# Reading an antibody interface on a YokE-like PH domain

A valine on a lysine-rich loop was the landmark of this site, a small hydrophobic knob among charged neighbours. It belonged to a YokE-like PH domain-containing protein from unclassified Candidatus Saccharibacteria, and the binder was an antibody Fv. All structures and binding effects described here were computed, and only experiments could confirm them.

Target sequence: MFNLFKKKEKLPLCASGEYNGTYNPIKDSVLSAELLFDHDSVTFLFDKGVKKDVIRRFDWSEVEGFDFNSKKEDKTVVFRTILYLKDGQITLVKPIEESNVQYGIITTLEPHYKKIRQFVAGKLNSESSK

Starting design: VH: EVQLEESGGGLVTPGGSLRLSCAASGYTISNSGMSWVRQTPEKRLEWVAFISGDGSEKSYPDTVKGRFTISRDDAKNTLYLQMSSLQSEDTAMYYCTRKDFSTYRYWGRGTTLTVSS VL: QAVVTQESALTTSPGETVTLTCRSSTGAVTYLNSANWVQEKPDHLFTGLIGANSNRMAGVPVRFSGSLIGGKAALTITGAQTEDEAIYFCALQLNDQIVFGGGTKLTVL

A model of the two together, with the target as the first chain:
Amino acid sequence: MFNLFKKKEKLPLCASGEYNGTYNPIKDSVLSAELLFDHDSVTFLFDKGVKKDVIRRFDWSEVEGFDFNSKKEDKTVVFRTILYLKDGQITLVKPIEESNVQYGIITTLEPHYKKIRQFVAGKLNSESSK
Amino acid sequence: EVQLEESGGGLVTPGGSLRLSCAASGYTISNSGMSWVRQTPEKRLEWVAFISGDGSEKSYPDTVKGRFTISRDDAKNTLYLQMSSLQSEDTAMYYCTRKDFSTYRYWGRGTTLTVSS
Amino acid sequence: QAVVTQESALTTSPGETVTLTCRSSTGAVTYLNSANWVQEKPDHLFTGLIGANSNRMAGVPVRFSGSLIGGKAALTITGAQTEDEAIYFCALQLNDQIVFGGGTKLTVL
Repeated sequence: MFNLFKKKEKLPLCASGEYNGTYNPIKDSVLSAELLFDHDSVTFLFDKGVKKDVIRRFDWSEVEGFDFNSKKEDKTVVFRTILYLKDGQITLVKPIEESNVQYGIITTLEPHYKKIRQFVAGKLNSESSK
Repeated sequence: EVQLEESGGGLVTPGGSLRLSCAASGYTISNSGMSWVRQTPEKRLEWVAFISGDGSEKSYPDTVKGRFTISRDDAKNTLYLQMSSLQSEDTAMYYCTRKDFSTYRYWGRGTTLTVSS
Repeated sequence: QAVVTQESALTTSPGETVTLTCRSSTGAVTYLNSANWVQEKPDHLFTGLIGANSNRMAGVPVRFSGSLIGGKAALTITGAQTEDEAIYFCALQLNDQIVFGGGTKLTVL
């Protein structure tokens, strides 16, 4: 009989979405952004189309948590990703039209984001022992 | 429902010019990066042009740089590709596509350009 | 100059797991290369599946997953279905350009 070995998650894990916060120098605009969760850091970047601009790398000592949720707003479902930091937070937003909610569209996103949440929780346990 | 519809393709002789259009419906293209991608007769996909959501950044491969210009008219919800100095190697099916969350999720049905004498 | 290489064809069966790969001539594929996976079905129907190496698009079945393995981008279909028979292209952001691979024809028998 074959033994199945659980594999570690392949890094980095990526959360993506629209960003409209203080790292964006242009008022009233949104940017395509990513959070990359890796062994040593969390990288925040903007995707400019043919290139990515790294804005910040956070040491795990700067990170306080990660969560996600979804909420119906008018004719869309808004999926939010939140990285909690000692000095604030970064929120990424995916507006998903209600017509795309059928057949569990949200449930296709949740498994990935649950993995990120678990990965962050593990890193924060390691940081608390330092 | 998101739809992209390309138009303006046709038969052009070498050295000629043509403008492609891509009309979007079911959403507003403002804030979205947009691209033109072509499929050659050999079935290869080639990126042709990119324009950022605010229109401030435009990018092209060396093969078309200086000959092709991407532009957008957000009031008309339309993307354009102005092509000049056309060569036989530009013969392809041309698609517009929208970049959502670092992916090219939505594609049109394409419009055909043939450059032949 | 940069070349993106994919398997030309792969065959699998319903219920099997198959992995398509995407390699760059310039080096290992990283998160900065932002691998995209696009499916082409008959009559030139193109649909994006995966962006940013692993980000599954809303509405794409969970059997599709993207990853970086051994310096390559990979698309894994866990439990392939007959409707997954298609051509799969990857695209990488390399040197401020977007470079497509040659596509993999996946046959599901």

Numbering runs sequentially along each chain, without an antibody numbering scheme. Binder residues are marked heavy or light, and all others belong to the target.

In the starting model, heavy Trp47, heavy Ser59, light Gln93 and light Ile98 surrounded that valine, Val50. Beside it, Asp47 formed a salt bridge with heavy Lys99, and Lys48 with heavy Glu57. Heavy Phe101 lay against the target's strands, while light CDR2 reached a helix at Thr108. Each round altered the parent sequence, meaning the best design up to that point.

## The rim of the Val50 loop

Round 1 combined heavy Y27L, light Y31N and light D96E, and the result was expected to be a stronger binder. Light Asp96 had only grazed Val50 and Lys51, whereas glutamate, one methylene longer, rested against Lys51 and formed a salt bridge with it. Light Asn31 kept the tyrosine's contacts with Pro12 and Leu36 and its backbone hydrogen bond to Lys52, but lost the bond to Arg57. Heavy position 27 stayed marginal, near Glu97.

Elsewhere, light Leu32 met Lys52, light Gln93 replaced heavy Lys99 in bonding to the Gly49 backbone, and heavy Ser102 lost its bonds to Glu34 and Asp47. The new charge pair may have helped, though it was not tested alone. All three changes were carried forward.

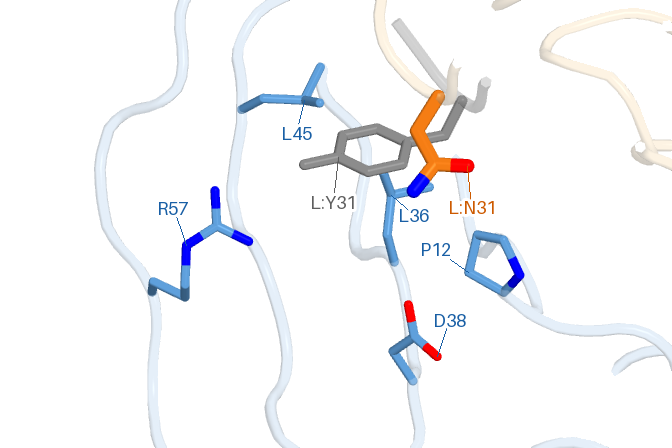
Light Y31N is shown near Pro12, Leu36 and Arg57, with the old side chain gray, the new one orange and target residues blue. These views use one predicted model apiece and draw its polar contacts as dashes; a bond that most other predictions lack is treated as absent in the text.

Round 2 tried heavy K99Q, heavy Y104M and light E96D, which together were predicted to be very harmful. The variant could not be placed reliably on the target, so any explanation had to come from the parent sequence. There, heavy Lys99 paired with Asp47 and light Glu96 with Lys51, while heavy Tyr104 merely brushed Gly49. Neutralizing one partner and shortening the other plausibly undermined those salt bridges.

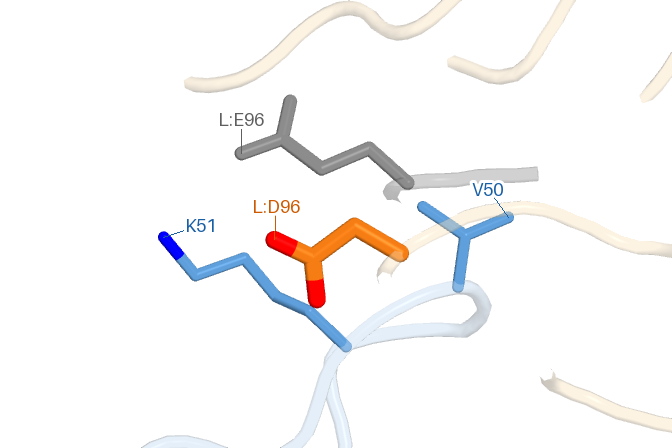
Light E96D is shown beside target Val50 and Lys51.

## The strands and the neighbouring helix

In round 3, heavy S59R, light N31G and light N55K gave what was expected to be a much weaker binder. No dependable complex emerged. Heavy Ser59 had sat against Val50, light Asn31 had covered Pro12 and Leu36, and light Asn55 had hydrogen-bonded to Ser16. Arginine may have crowded the valine, glycine offered no side chain for packing, and lysine may have been repelled by nearby Lys94.

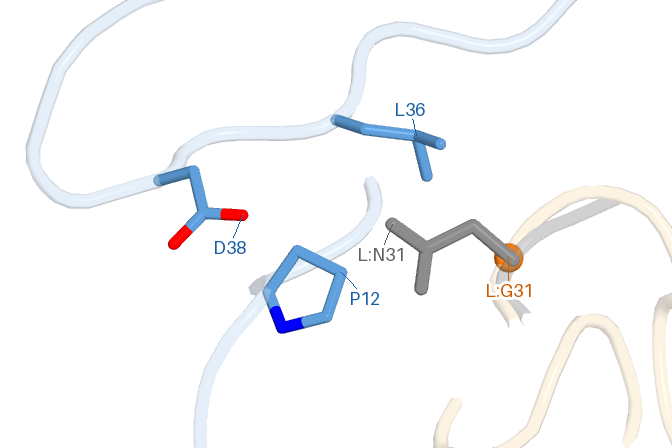
Light N31G is laid onto the parent sequence's pose, near target Pro12, Leu36 and Asp38.

Round 4 made light N55H, M57L and I98S, a set predicted to be strongly harmful. Its binding geometry was left uncertain. Histidine might not have preserved the bond from light Asn55 to Ser16, and serine would have removed much of the hydrophobic surface that light Ile98 offered Val50. Light Met57 had made only glancing contact with Thr108. The round 1 design remained the parent sequence.

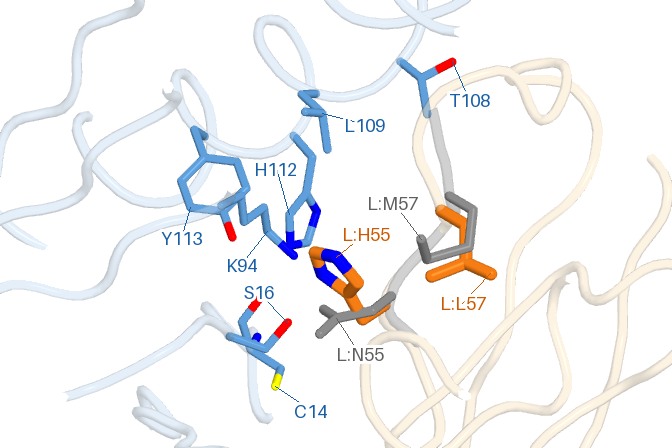
Light N55H and M57L are overlaid on the parent sequence's pose, with target Ser16, Lys94, Thr108 and Tyr113.

With heavy F101Y and light N53T, the round 5 design was expected to be a much stronger binder. Heavy Tyr101 retained the phenylalanine's packing against Gly17, Glu18, Lys94 and Pro95. It added a hydrogen bond to the Pro95 backbone, and its own backbone bonded to Ser32. Tyrosine is phenylalanine with a hydroxyl, so it can satisfy a polar group without surrendering the ring's fit. Light position 53 had no persistent contact before or after, making the tyrosine the likelier, though unproven, cause. Both changes entered the parent sequence.

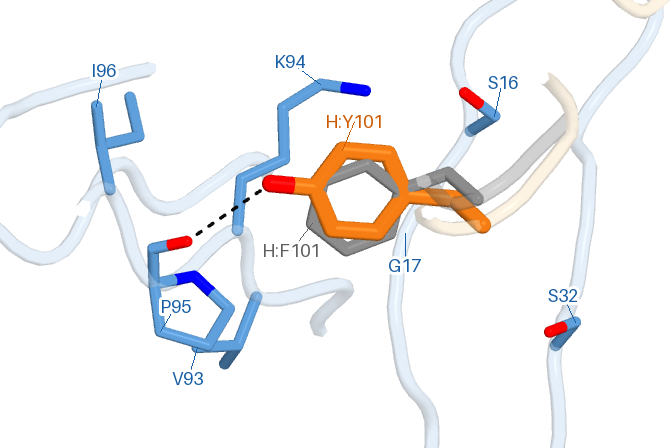
Heavy F101Y is shown among target Gly17, Ser32, Lys94 and Pro95.

## Asp47, Glu97 and Thr108

Round 6 paired heavy K99Q with light Q93F and was predicted to be very harmful. The modelling found no convincing arrangement. In the parent sequence, heavy Lys99 formed its salt bridge with Asp47, while light Gln93 hydrogen-bonded to Asp47 and the backbones of Gly49 and Lys51, besides touching Val50. A phenylalanine side chain cannot make those bonds, so the pair probably left the loop short of polar partners.

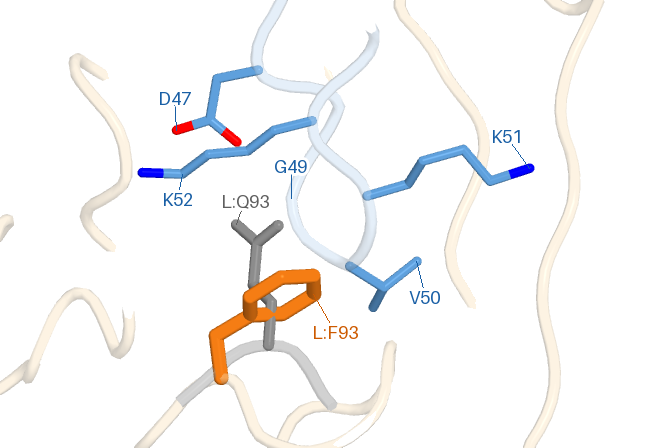
Light Q93F is shown with target Asp47, Gly49, Val50 and Lys51.

Round 7 introduced heavy R98L, heavy K99M and light R56F, and a far weaker binder was expected. Heavy Leu98 lost the arginine's salt bridge to Glu97, and heavy Met99 only skimmed Asp47 and Gly49. Light Phe56 lay against Thr108, Leu109 and His112 but gave up the hydrogen bond to the Thr108 backbone.

Heavy Ser102 regained its bonds to Glu34 and Asp47, yet heavy Tyr101 lost its hydrogen bonds and heavy Arg105 its salt bridge with Glu98. Extra packing on the helix apparently could not repay the polar losses.

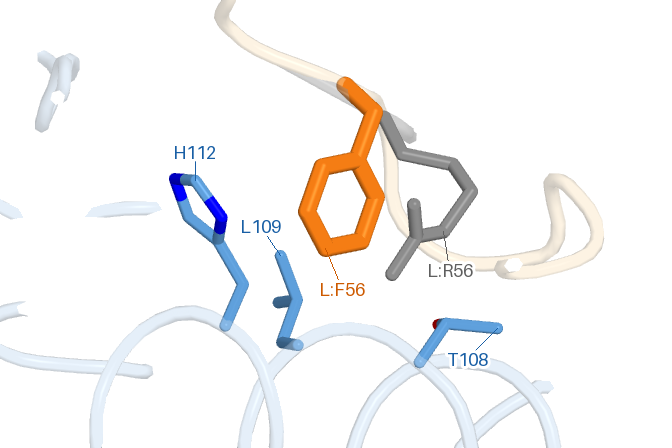
Light R56F is shown against target Thr108, Leu109 and His112.

Heavy T28S, heavy N31Q and light R56F, tried in round 8, were predicted to be highly harmful. Heavy Ser28 lost a faint contact with Glu97, and heavy Gln31 hardly reached Ser29 and Val30, where asparagine had rested on the valine. Light Phe56 met Thr108 and His112, again without the backbone bond. Heavy Glu57 also parted from Lys48, and heavy Arg105 and heavy Tyr106 lost their bonds to Glu98. Both designs carrying light R56F thus fared poorly, although it was never tested alone.

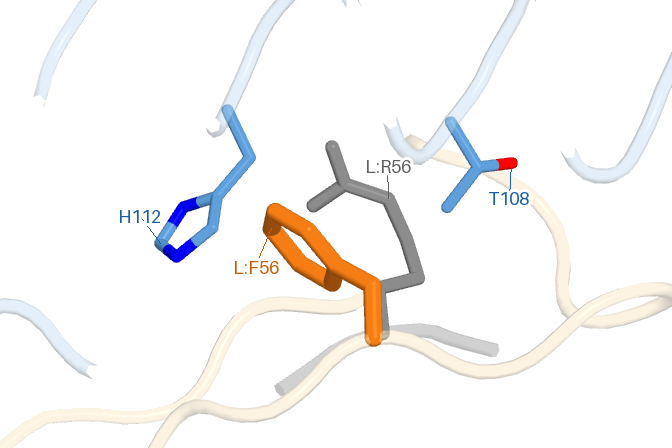
Light R56F is shown beside target Thr108 and His112.

## The strand surface and its edges

Round 9 brought heavy S59F, heavy Y101N and light E96D, yielding what was expected to be a much weaker binder. Its position on the target was unresolved. Asparagine could hardly have filled the space that heavy Tyr101 occupied between Gly17 and Pro95. Phenylalanine may also have been too large beside Val50, and aspartate too short for Lys51.

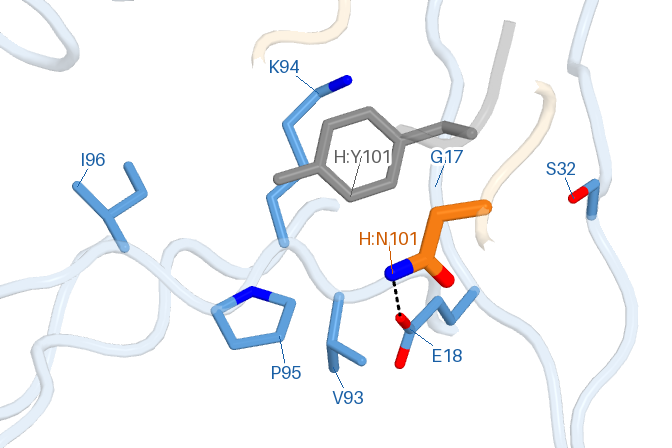
Heavy Y101N is shown with target Gly17, Glu18, Lys94 and Pro95.

In round 10, the combination of heavy N31I, heavy E57L and light S54F was predicted to be very harmful, and it gave no trustworthy structure. Leucine could not replace the charge that heavy Glu57 presented to Lys48. Light Ser54 had lain just within reach of Pro12, Cys14 and His112, but slight contact need not mean room for a ring. How heavy Ile31 affected the Val30 contact was unknown.

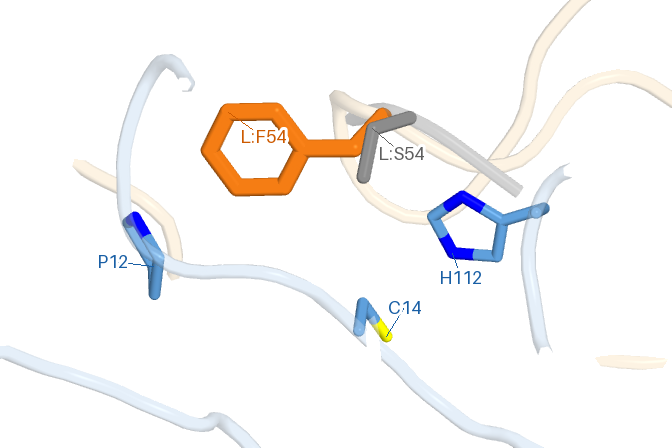
Light S54F is shown near target Pro12, Cys14 and His112.

Round 11 tested heavy R98Q with light N31W and L32W; this variant was expected to be a far weaker binder. No clear binding mode was found. Glutamine removed the charge that had paired with Glu97. Adjacent tryptophans may have overfilled the space where light Asn31 met Pro12 and Leu36 and light Leu32 met Lys52.

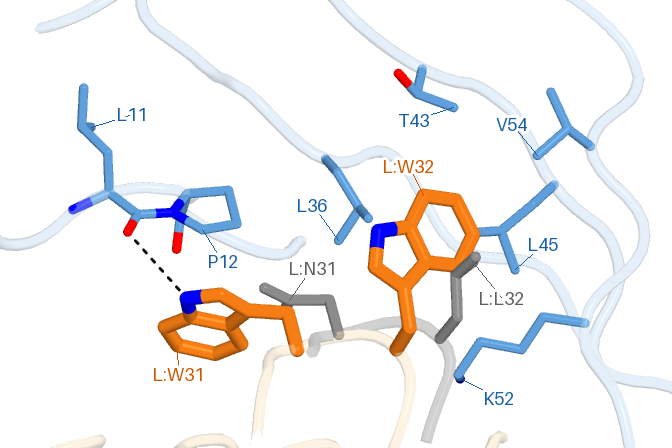
Light N31W and L32W are shown with target Pro12, Leu36, Leu45 and Lys52.

## Around Val50 and Lys52

Round 12 made heavy Y101F, light Q93S and light E96D, together predicted to be strongly harmful. The complex could not be modelled with confidence. Two changes restored starting residues, removing the hydroxyl that bonded to Pro95 and shortening the partner of Lys51. Because the starting design had formed a modelled interface with both, some suspicion fell on light Ser93, probably too short for the glutamine's bonds to Asp47 and the loop backbone.

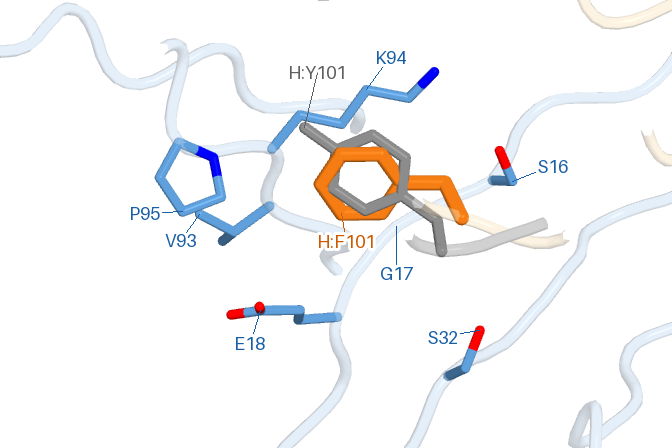
Heavy Y101F is shown among target Gly17, Ser32, Lys94 and Pro95.

Heavy S59T, heavy R105L and light M57F followed in round 13, and a much weaker binder was expected. Heavy Arg105 had paired with Glu98, heavy Ser59 had touched Val50, and light Met57 had grazed Thr108 and Leu109. Lost charge or added bulk could have mattered, but without a reliable structure the contacts did not explain so large an effect.

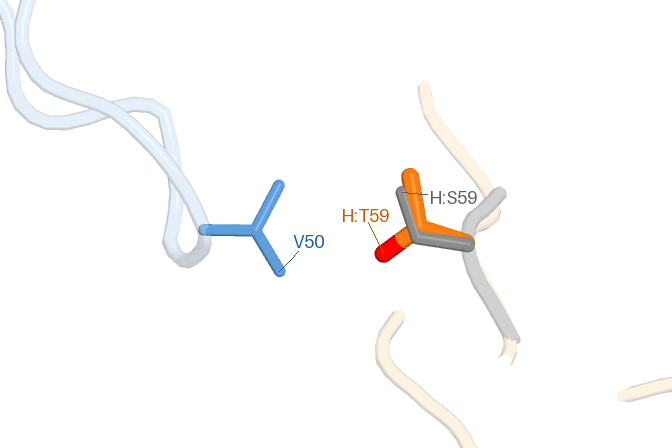
Heavy S59T is shown next to target Val50.

Round 14 combined heavy F50W, heavy S102D and light S34K, which were predicted to be very harmful. No settled orientation emerged, but the old contacts suggested repulsion. Heavy Asp102 would have sat near acidic Glu34 and Asp47, and light Lys34 would have faced Lys52, to which serine had hydrogen-bonded. Tryptophan also enlarged a ring already lying against Lys48 and Gly49. The round 5 design was still the parent sequence.

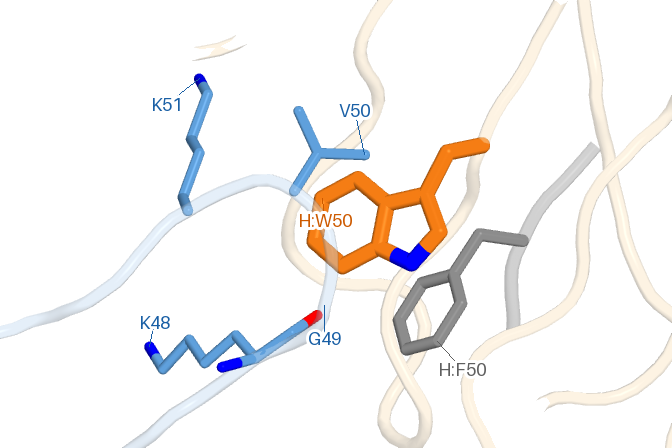
Heavy F50W is shown along target Lys48, Gly49, Val50 and Lys51.

## The surroundings of Lys94 and Lys48

Round 15 introduced heavy Y106L, light N31E and light N55D, and the design was expected to be a stronger binder. Light Asn55 had touched Cys14 and bonded to Ser16. Aspartate, similar in size but charged, lay against Ala15, hydrogen-bonded to Tyr113 and to the side chain and backbone of Ser16, and formed a salt bridge with Lys94. Light Ser54 gained a bond to the Cys14 backbone, light Ala52 met Glu34, and light Val62 reached Pro111.

There were costs. Light Glu31 kept the asparagine's contacts but brought a negative charge close to Asp38. Heavy positions 105 and 106 lost their bonds to Glu98, and packing lapsed between light Leu32 and Lys52 and between light Arg56 and Thr108. The network around light Asp55 plausibly outweighed these losses, though its share was not isolated. All three changes were kept.

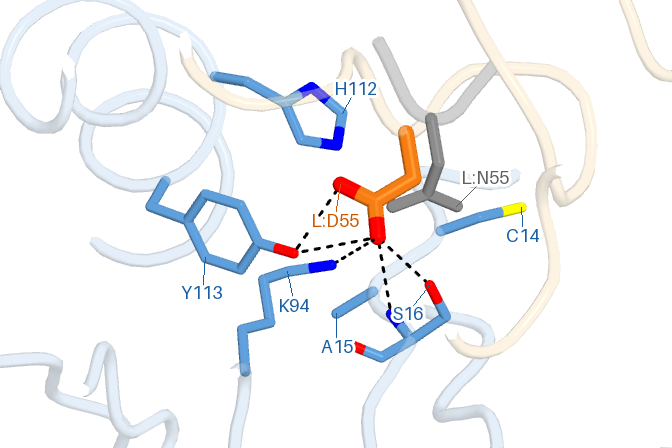
Light N55D is shown with target Ala15, Ser16, Lys94 and Tyr113.

In round 16, heavy F50T and E57F were predicted to be highly harmful. Heavy Thr50 no longer held the ring's contacts with Lys48 and Gly49, and heavy Phe57 traded the Lys48 salt bridge for packing against Val50. Heavy Tyr101 also lost contact with Ser16. Covering the valine seemed poor compensation for abandoning Lys48, and neither change was kept.

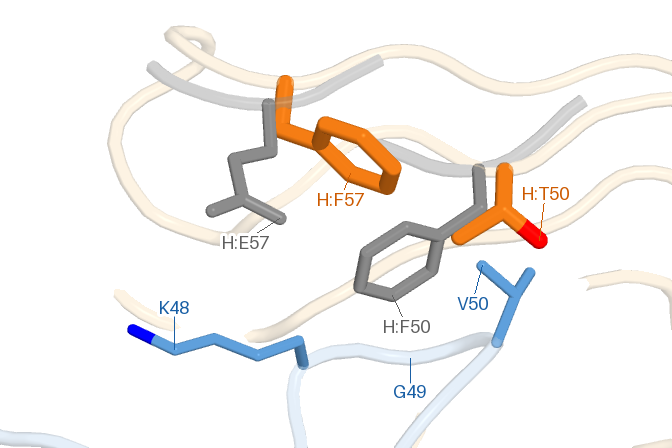
Heavy E57F and F50T are shown beside target Lys48, Gly49 and Val50.

## The whole interface

The best design came from round 15 and was expected to be a much stronger binder than the start, with a confidently modelled interface. It carried heavy Y27L, F101Y and Y106L, and light Y31E, N53T, N55D and D96E.

Final design: VH: EVQLEESGGGLVTPGGSLRLSCAASGLTISNSGMSWVRQTPEKRLEWVAFISGDGSEKSYPDTVKGRFTISRDDAKNTLYLQMSSLQSEDTAMYYCTRKDYSTYRLWGRGTTLTVSS VL: QAVVTQESALTTSPGETVTLTCRSSTGAVTELNSANWVQEKPDHLFTGLIGATSDRMAGVPVRFSGSLIGGKAALTITGAQTEDEAIYFCALQLNEQIVFGGGTKLTVL

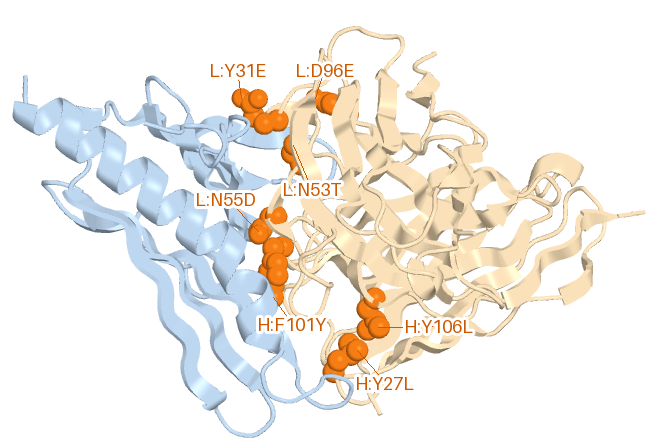
The final complex is shown with the target pale blue, the binder pale orange and side chains that differ from the start as orange spheres.

Since changes always came in groups, preferences at single positions remained inferences. Around the Val50 loop, the predictions favored complementary charges: heavy Lys99 for Asp47, heavy Glu57 for Lys48, and the longer acid, light Glu96, beside Lys51. They also favored light Gln93 for bonding to the loop, with heavy Phe50, small heavy Ser59 and hydrophobic light Ile98 enclosing it. On the strands, they favored a hydroxyl-bearing ring at heavy 101, a short acid at light 55 facing Lys94, and heavy Arg98 opposite Glu97. At the helix, they preferred light Arg56 with its bond to the Thr108 backbone.

The predictions generally went against designs that exchanged these polar partners for hydrophobic ones, added large rings at the edges, or stripped away packing around the loop. They favored modest changes that preserved an existing fit while adding a hydrogen bond or an opposite charge.